User: How does this starting minibinder sit on its target, a bacterial 3-ketoacyl-ACP reductase?

Target: MDRCPCRGCGAGIMPLAPIAQMDLETFDRIQRVNVRGTFVIDQLAARQVRNGGAIINFSTTITRLQAPTYGAYAASKGAVEAMSLILARELRGRDVTVNAVAPGPTATPLFFEGKSQEAIDHIASLNPMERLGTPADIAEVTAFLAGPGRWVNGQTIYANGGAA

Starting design: MSILELLKKEYEELKKVFGNDEEGVISIWNKIKFLADQAFFNDKISKEEKKEVFKFAEEVMEEIEKRIEELEKQ

Predicted structure:
């Protein structure tokens, strides 16, 4: 609430808002980028992937944290998770895996910008590993799924230190 | 440099590194998408700038769709 503008304050366009308050143009844009974008890329990847290959989509830990104001975003990522599961089954016989990786808060310059150290420490404290993830943490999961992790297929892998 | 300017610069650099084939198109989109998602969690940028980031990502997706259509016509 404290970080969410009231109705009308943001000229009616907000990337994060309670479901009841979000304008539909913003909702549609989020779905176009996240859902349609993933769908189109998965179509291309499914046509081009070679035997032994892997398709990896990106979801978010927010789908499990269920944070207020993230409804449209989380819905779009839920669609990504569903598409990944189904595509894995459609590629039967191709020796191809399809998975979604759902990162938690990750230590990147974009994540840090505009946050106090106290806010960063608080976010890090929310998982039992008591730290932010790093780009390397996510890259290692992605590399495992792309290479030796052949028996992980049709799954959403939450890489968030146990936050959810 | 604004987050939007950084994303635009990154997109232009990715186009120099990746080819115009299917693998390159997938790689460019995945990297731009990741950065746009990271901007979603940035506390410094305004809600208006976040909107512009998603608008930019949408524009990139439209270019990607056109490129895919061109590849399929070969």

Expert: Mainly through its second and third helices. Binder I26, W29 and M61 cover a largely nonpolar stretch of target helix from V33 to L44, while F40 and F41 lie by target Y70 and Y73. Binder D37, E58, E65 and E72 form salt bridges with basic target residues. All structures and binding outcomes here are computational estimates, not measurements.

User: What does K51R do? Binder K51 rests against target I13.

Expert: Predicted binding is essentially unchanged. Arginine, also long and positive, keeps that contact, so the starting design remains the working design.

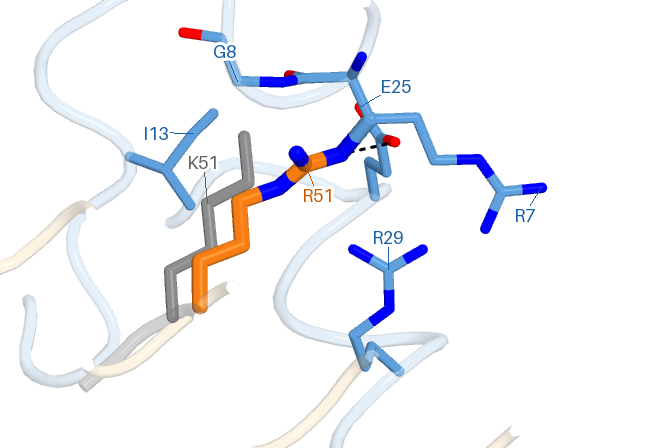
K51R near target I13 and R29, with the old side chain gray, the new one orange and target residues blue. Here and below, any dashes link polar atoms that lie close in one sampled model; the discussion ignores those that don't recur across predictions.

User: Binder E58 forms salt bridges with target R29 and R32. What about E58N?

Expert: It is predicted to weaken binding and is dropped. The variant has no reliable pose to inspect, but a shorter, neutral side chain would give up the attraction to both arginines.

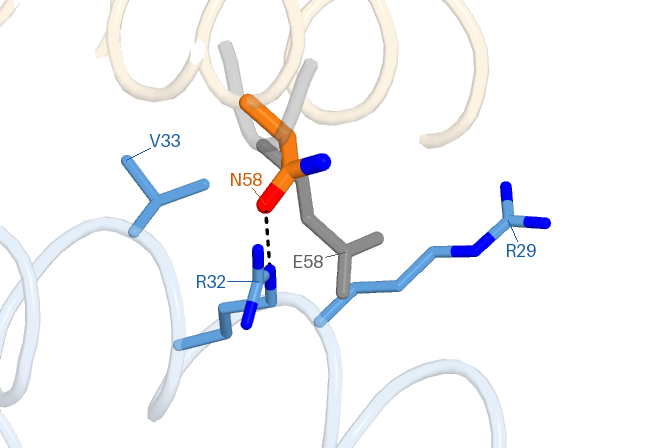
E58N with target R29, R32 and V33.

User: And D37Y, where the binder's aspartate pairs with target K77?

Expert: Predicted binding is sharply reduced, so D37 stays. The modelled placement is too uncertain to give contacts. Tyrosine plausibly adds unwelcome bulk while removing the lysine's negative partner.

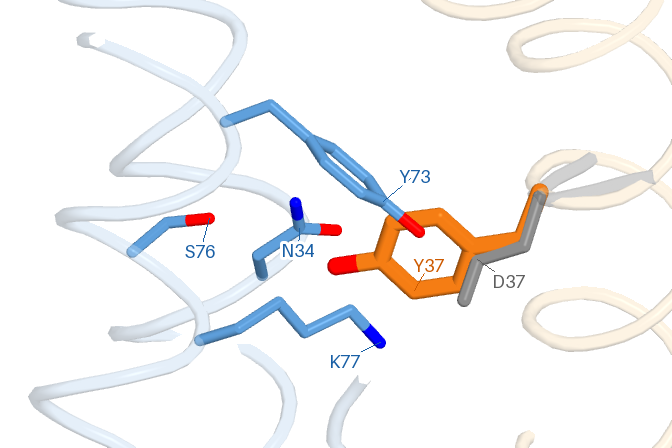
D37Y laid onto the earlier design's pose, with target N34, Y73 and K77.

User: How does K47Q fare? That lysine, in the binder's third helix, touches target M14 and P15.

Expert: It ranks higher and becomes the working design. Glutamine touches the same loop residues, so the contacts don't explain the gain. A neutral amide may simply suit this uncharged stretch better.

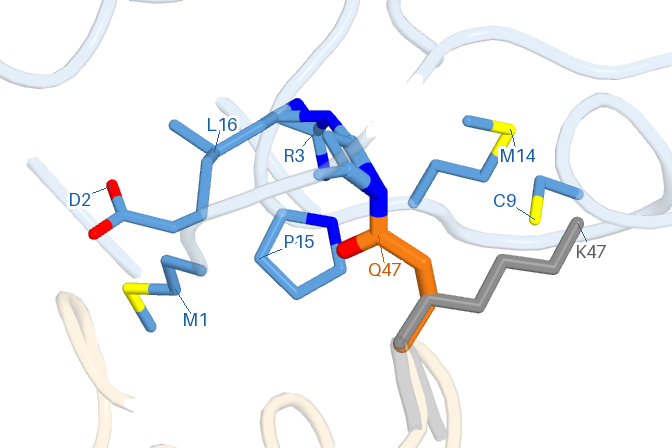
K47Q beside target M14, P15 and L16.

User: Binder F41 now contacts target I62, and its backbone hydrogen-bonds to target K115. What happens with F41H?

Expert: Predicted binding is much weaker, and the substitution is discarded. No dependable pose emerges, which leaves the cause unclear, but keeping a ring is evidently not enough.

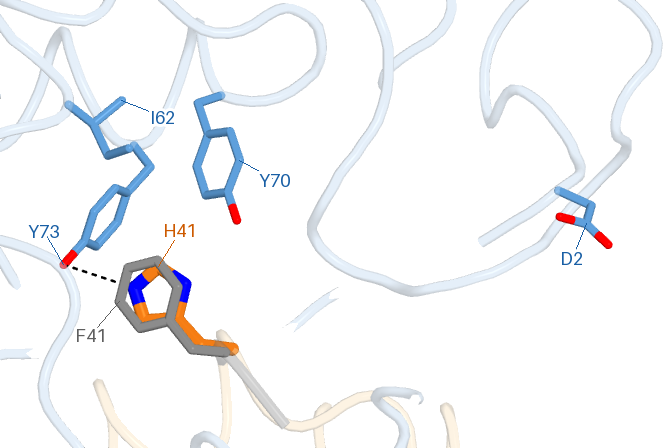
F41H with target I62, Y70 and Y73.

User: Next door, binder F40 nestles against target L16, Y70 and Y73. What about F40L?

Expert: The substitution is predicted to be harmless, with no real gain, so the working design stands. Leucine reaches the same residues, suggesting that this position needs no aromatic ring.

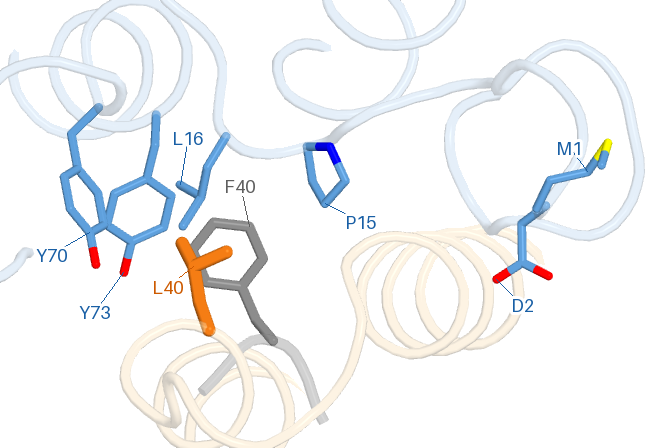
F40L among target L16, Y70 and Y73.

User: L6M changes a residue in the binder's first helix that has no consistent target contact. Does it matter?

Expert: Predicted binding is improved, and M6 is carried forward. The longer, flexible methionine reaches target P109. Binder I3 also gains contact with target E113, and binder F34 with target P103, while binder Q38 loses its hydrogen bond to target T108. The benefit may come from both added reach and a shifted fit.

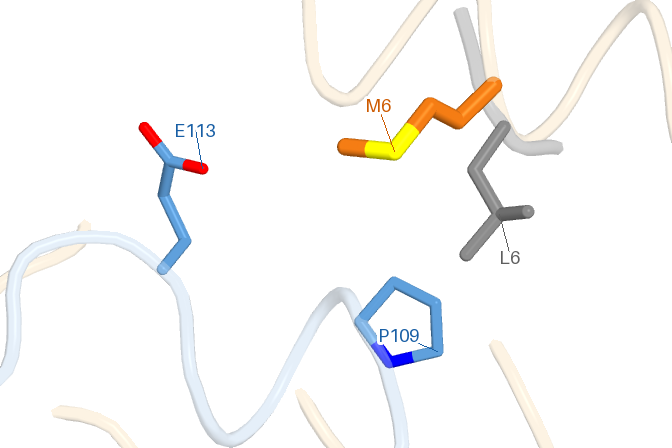
L6M near target P109 and E113, with the old binder laid onto the new pose.

User: What about E72S, at the far end of the third helix? The glutamate forms a salt bridge with target R47.

Expert: This variant ranks lower, so E72 is retained. Serine makes no lasting contact, probably being too short as well as uncharged. Even a peripheral charge pair appears to count.

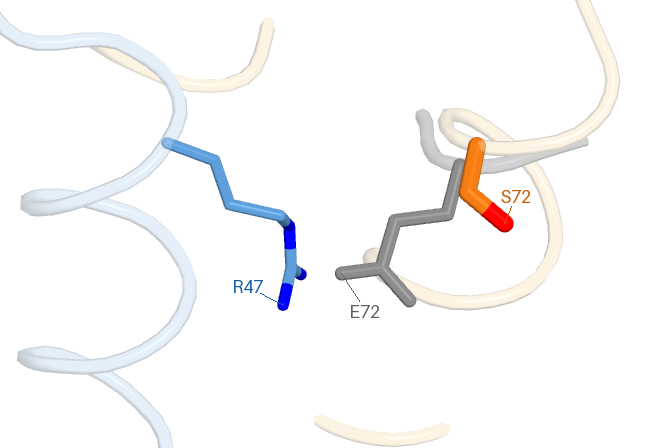
E72S opposite target R47.

User: In the working design, binder F41 now lies among target T61, I62, P103, G104, P105 and F111. What does F41E do?

Expert: It is predicted to strengthen binding and joins the working design. Glutamate hydrogen-bonds to target T60 and Y73 and stays against I62, while its backbone bonds to target Y70. A flexible carboxylate probably reaches these hydroxyl groups in a way that neither phenylalanine nor histidine can match.

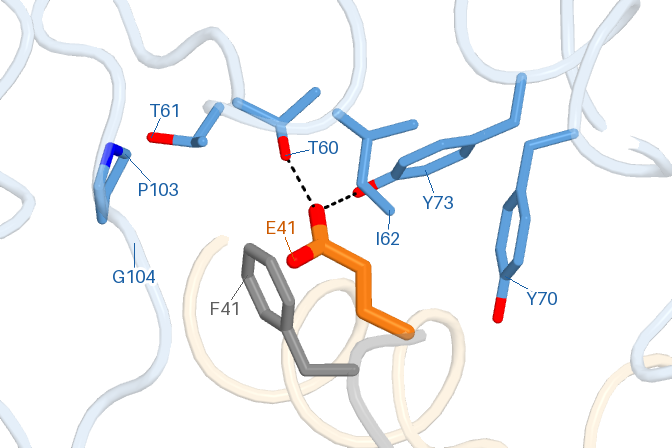
F41E with target T60, I62, Y70 and Y73.

User: And F40I? The phenylalanine now touches target L16, I30 and Y73, with a backbone hydrogen bond to target Y70.

Expert: Predicted binding is stronger, so I40 is adopted. Isoleucine keeps the backbone bond and the Y73 contact but leaves L16 and I30, and elsewhere binder M6 meets target L110. These contacts don't clearly explain the gain. A compact side chain may fit better beside binder E41, though leucine was tried only before M6 and E41 were present.

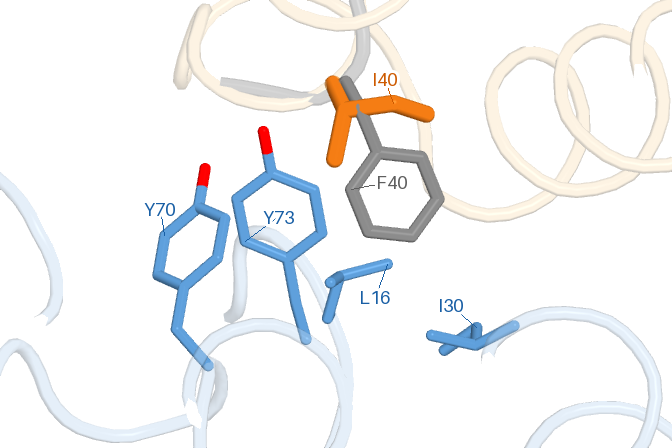
F40I with target L16, I30, Y70 and Y73.

User: Binder A39 only grazes target L110. What comes of A39G?

Expert: It is predicted to be very harmful and is not kept. Glycine still just brushes L110, but binder M6 loses that residue and binder W29 loses target G37. Glycine's flexibility may destabilize the second helix, which carries much of the interface.

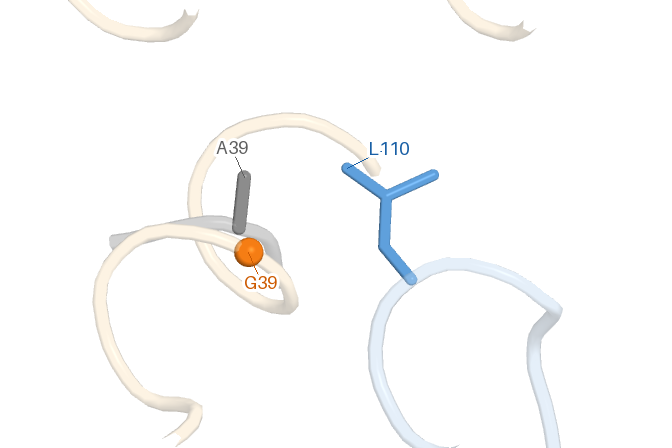
A39G beside target L110.

User: What about A57M, where the binder's alanine sits against target V33?

Expert: It ranks about level, leaving the working design as it is. Methionine also contacts V33, and nearby contacts are both gained and lost. There seems to be room for a larger side chain, but no reward.

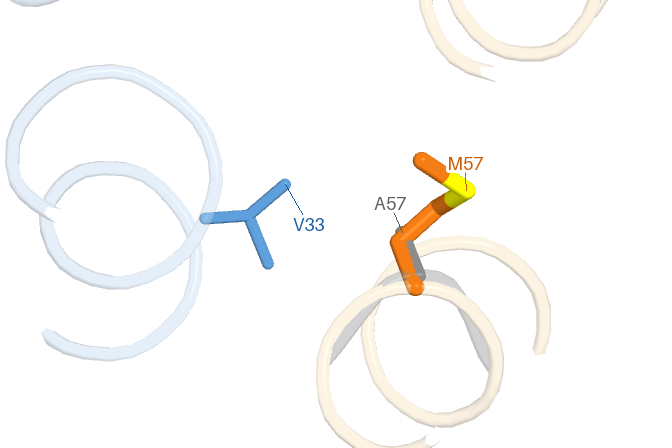
A57M next to target V33.

User: Binder K50 lies along target P15 and L16, hydrogen-bonding to the P15 backbone and to target Y70. How does K50F do?

Expert: Predicted binding is greatly reduced, so lysine stays. Phenylalanine keeps touching P15 and L16 and adds target T26 and I30, but cannot make those hydrogen bonds. The extra nonpolar contact apparently fails to compensate.

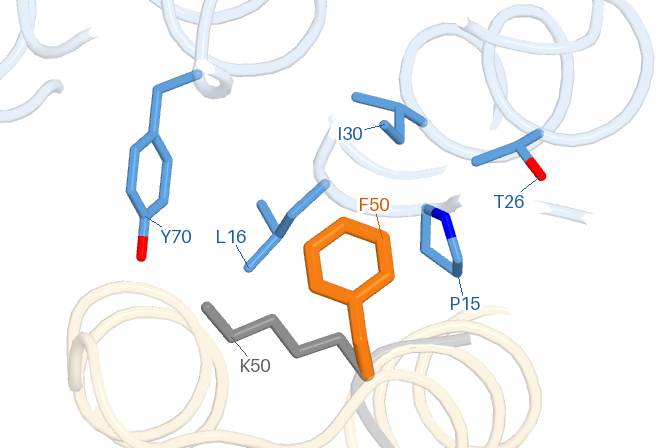
K50F with target P15, L16, T26, I30 and Y70.

User: What does E58Q do, given the glutamate's salt bridges to target R29 and R32?

Expert: Predicted binding is weaker, and E58 remains. Glutamine hydrogen-bonds to R29 and touches R32, but the salt bridges are gone. Since it matches glutamate's length and asparagine also ranks lower, the negative charge is probably what matters.

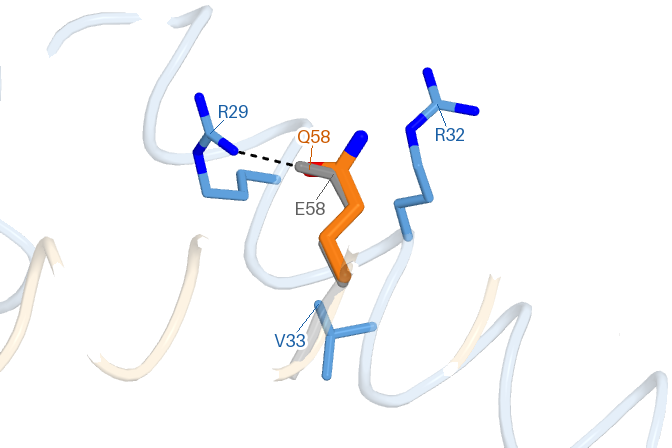
E58Q facing target R29 and R32.

User: Binder N30 makes only glancing contact with target strand residues I56 and F58. What about N30I?

Expert: It ranks far lower and is set aside. Isoleucine settles against target F58, but binder F34 loses target P103, and binder K50 loses its hydrogen bonds. The branched side chain may nudge the binder out of position.

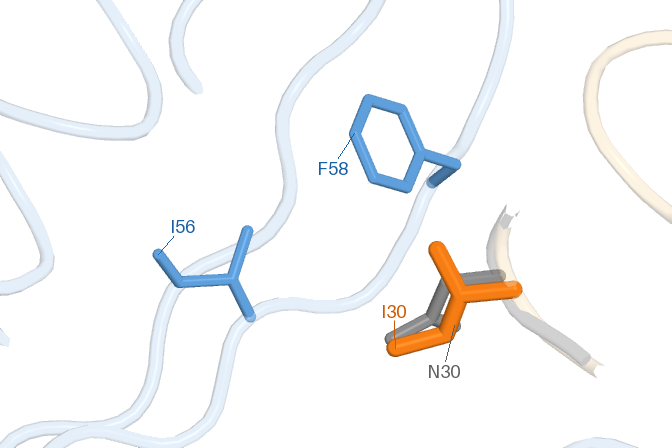
N30I near target I56 and F58.

User: And E22L? That glutamate, early in the second helix, leans on target L44 and Q48.

Expert: The substitution is predicted to be harmful, so it is left out. Leucine keeps L44 but loses Q48, and binder I26 loses target A45. A longer, polar side chain may better suit this edge of the nonpolar patch.

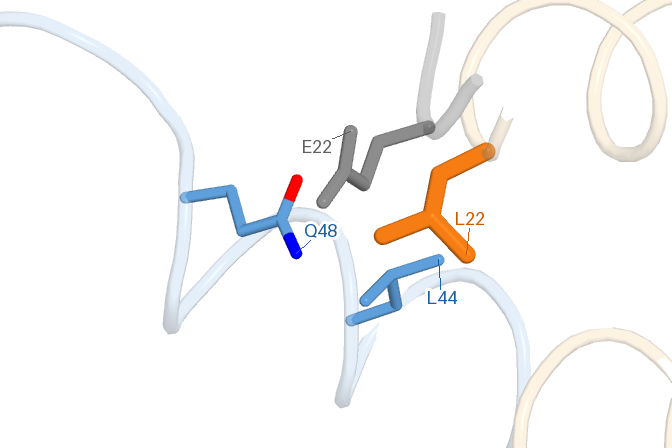
E22L with target L44 and Q48.

User: Binder E41 hydrogen-bonds to target T60 and Y73 and contacts I62. What happens with E41P?

Expert: It is predicted to weaken binding severely, and glutamate is kept. Proline touches only target Y70. The lost hydrogen bonds are a likely cause, and proline may also distort the end of the helix.

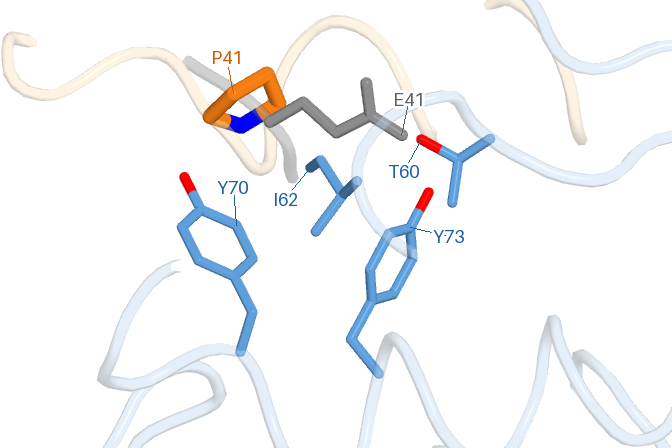
E41P with target T60, I62, Y70 and Y73.

User: Which design is best overall?

Expert: The one carrying L6M/F40I/E41 in place of F41, together with K47Q; in full, L6M/F40I/F41E/K47Q. It ranks far higher than the start, and its interface is predicted with confidence.

Final design: MSILEMLKKEYEELKKVFGNDEEGVISIWNKIKFLADQAIENDKISQEEKKEVFKFAEEVMEEIEKRIEELEKQ

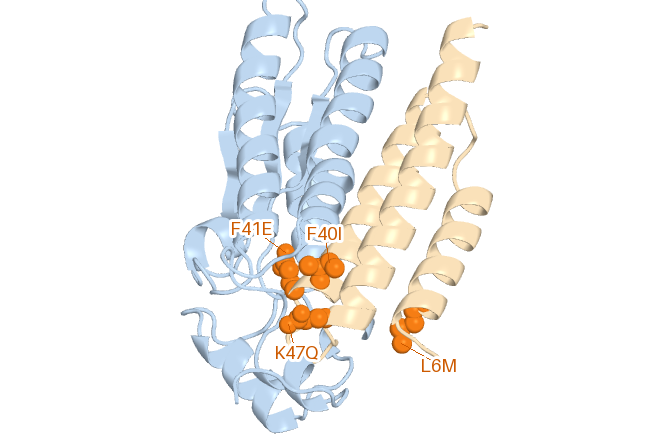
The whole final complex, with the target pale blue, the binder pale orange and side chains that differ from the start as orange spheres.

User: What does this target want from a binder?

Expert: The predictions favor a nonpolar core flanked by matched polar groups. Binder I26, W29 and M61 cover the target helix from V33 to L44, though their role rests on modelled contacts alone. Acidic side chains are preferred at binder 37, 58 and 72, facing target K77, R29 with R32, and R47 respectively.

Around target Y70 and Y73, the favored binder residues are isoleucine at 40, glutamate at 41 and a hydrogen-bonding lysine at 50. Glutamine suits position 47 beside the target's M14 to L16 loop, and methionine at 6 reaches the target's L110 loop. Positions 51 and 57 tolerate the substitutions tried without gaining from them.

The predictions disfavor removing the paired charges, putting glycine at 39, using proline or histidine at 41, and trading the polar residues at 22, 30 or 50 for nonpolar ones, even where that adds contact.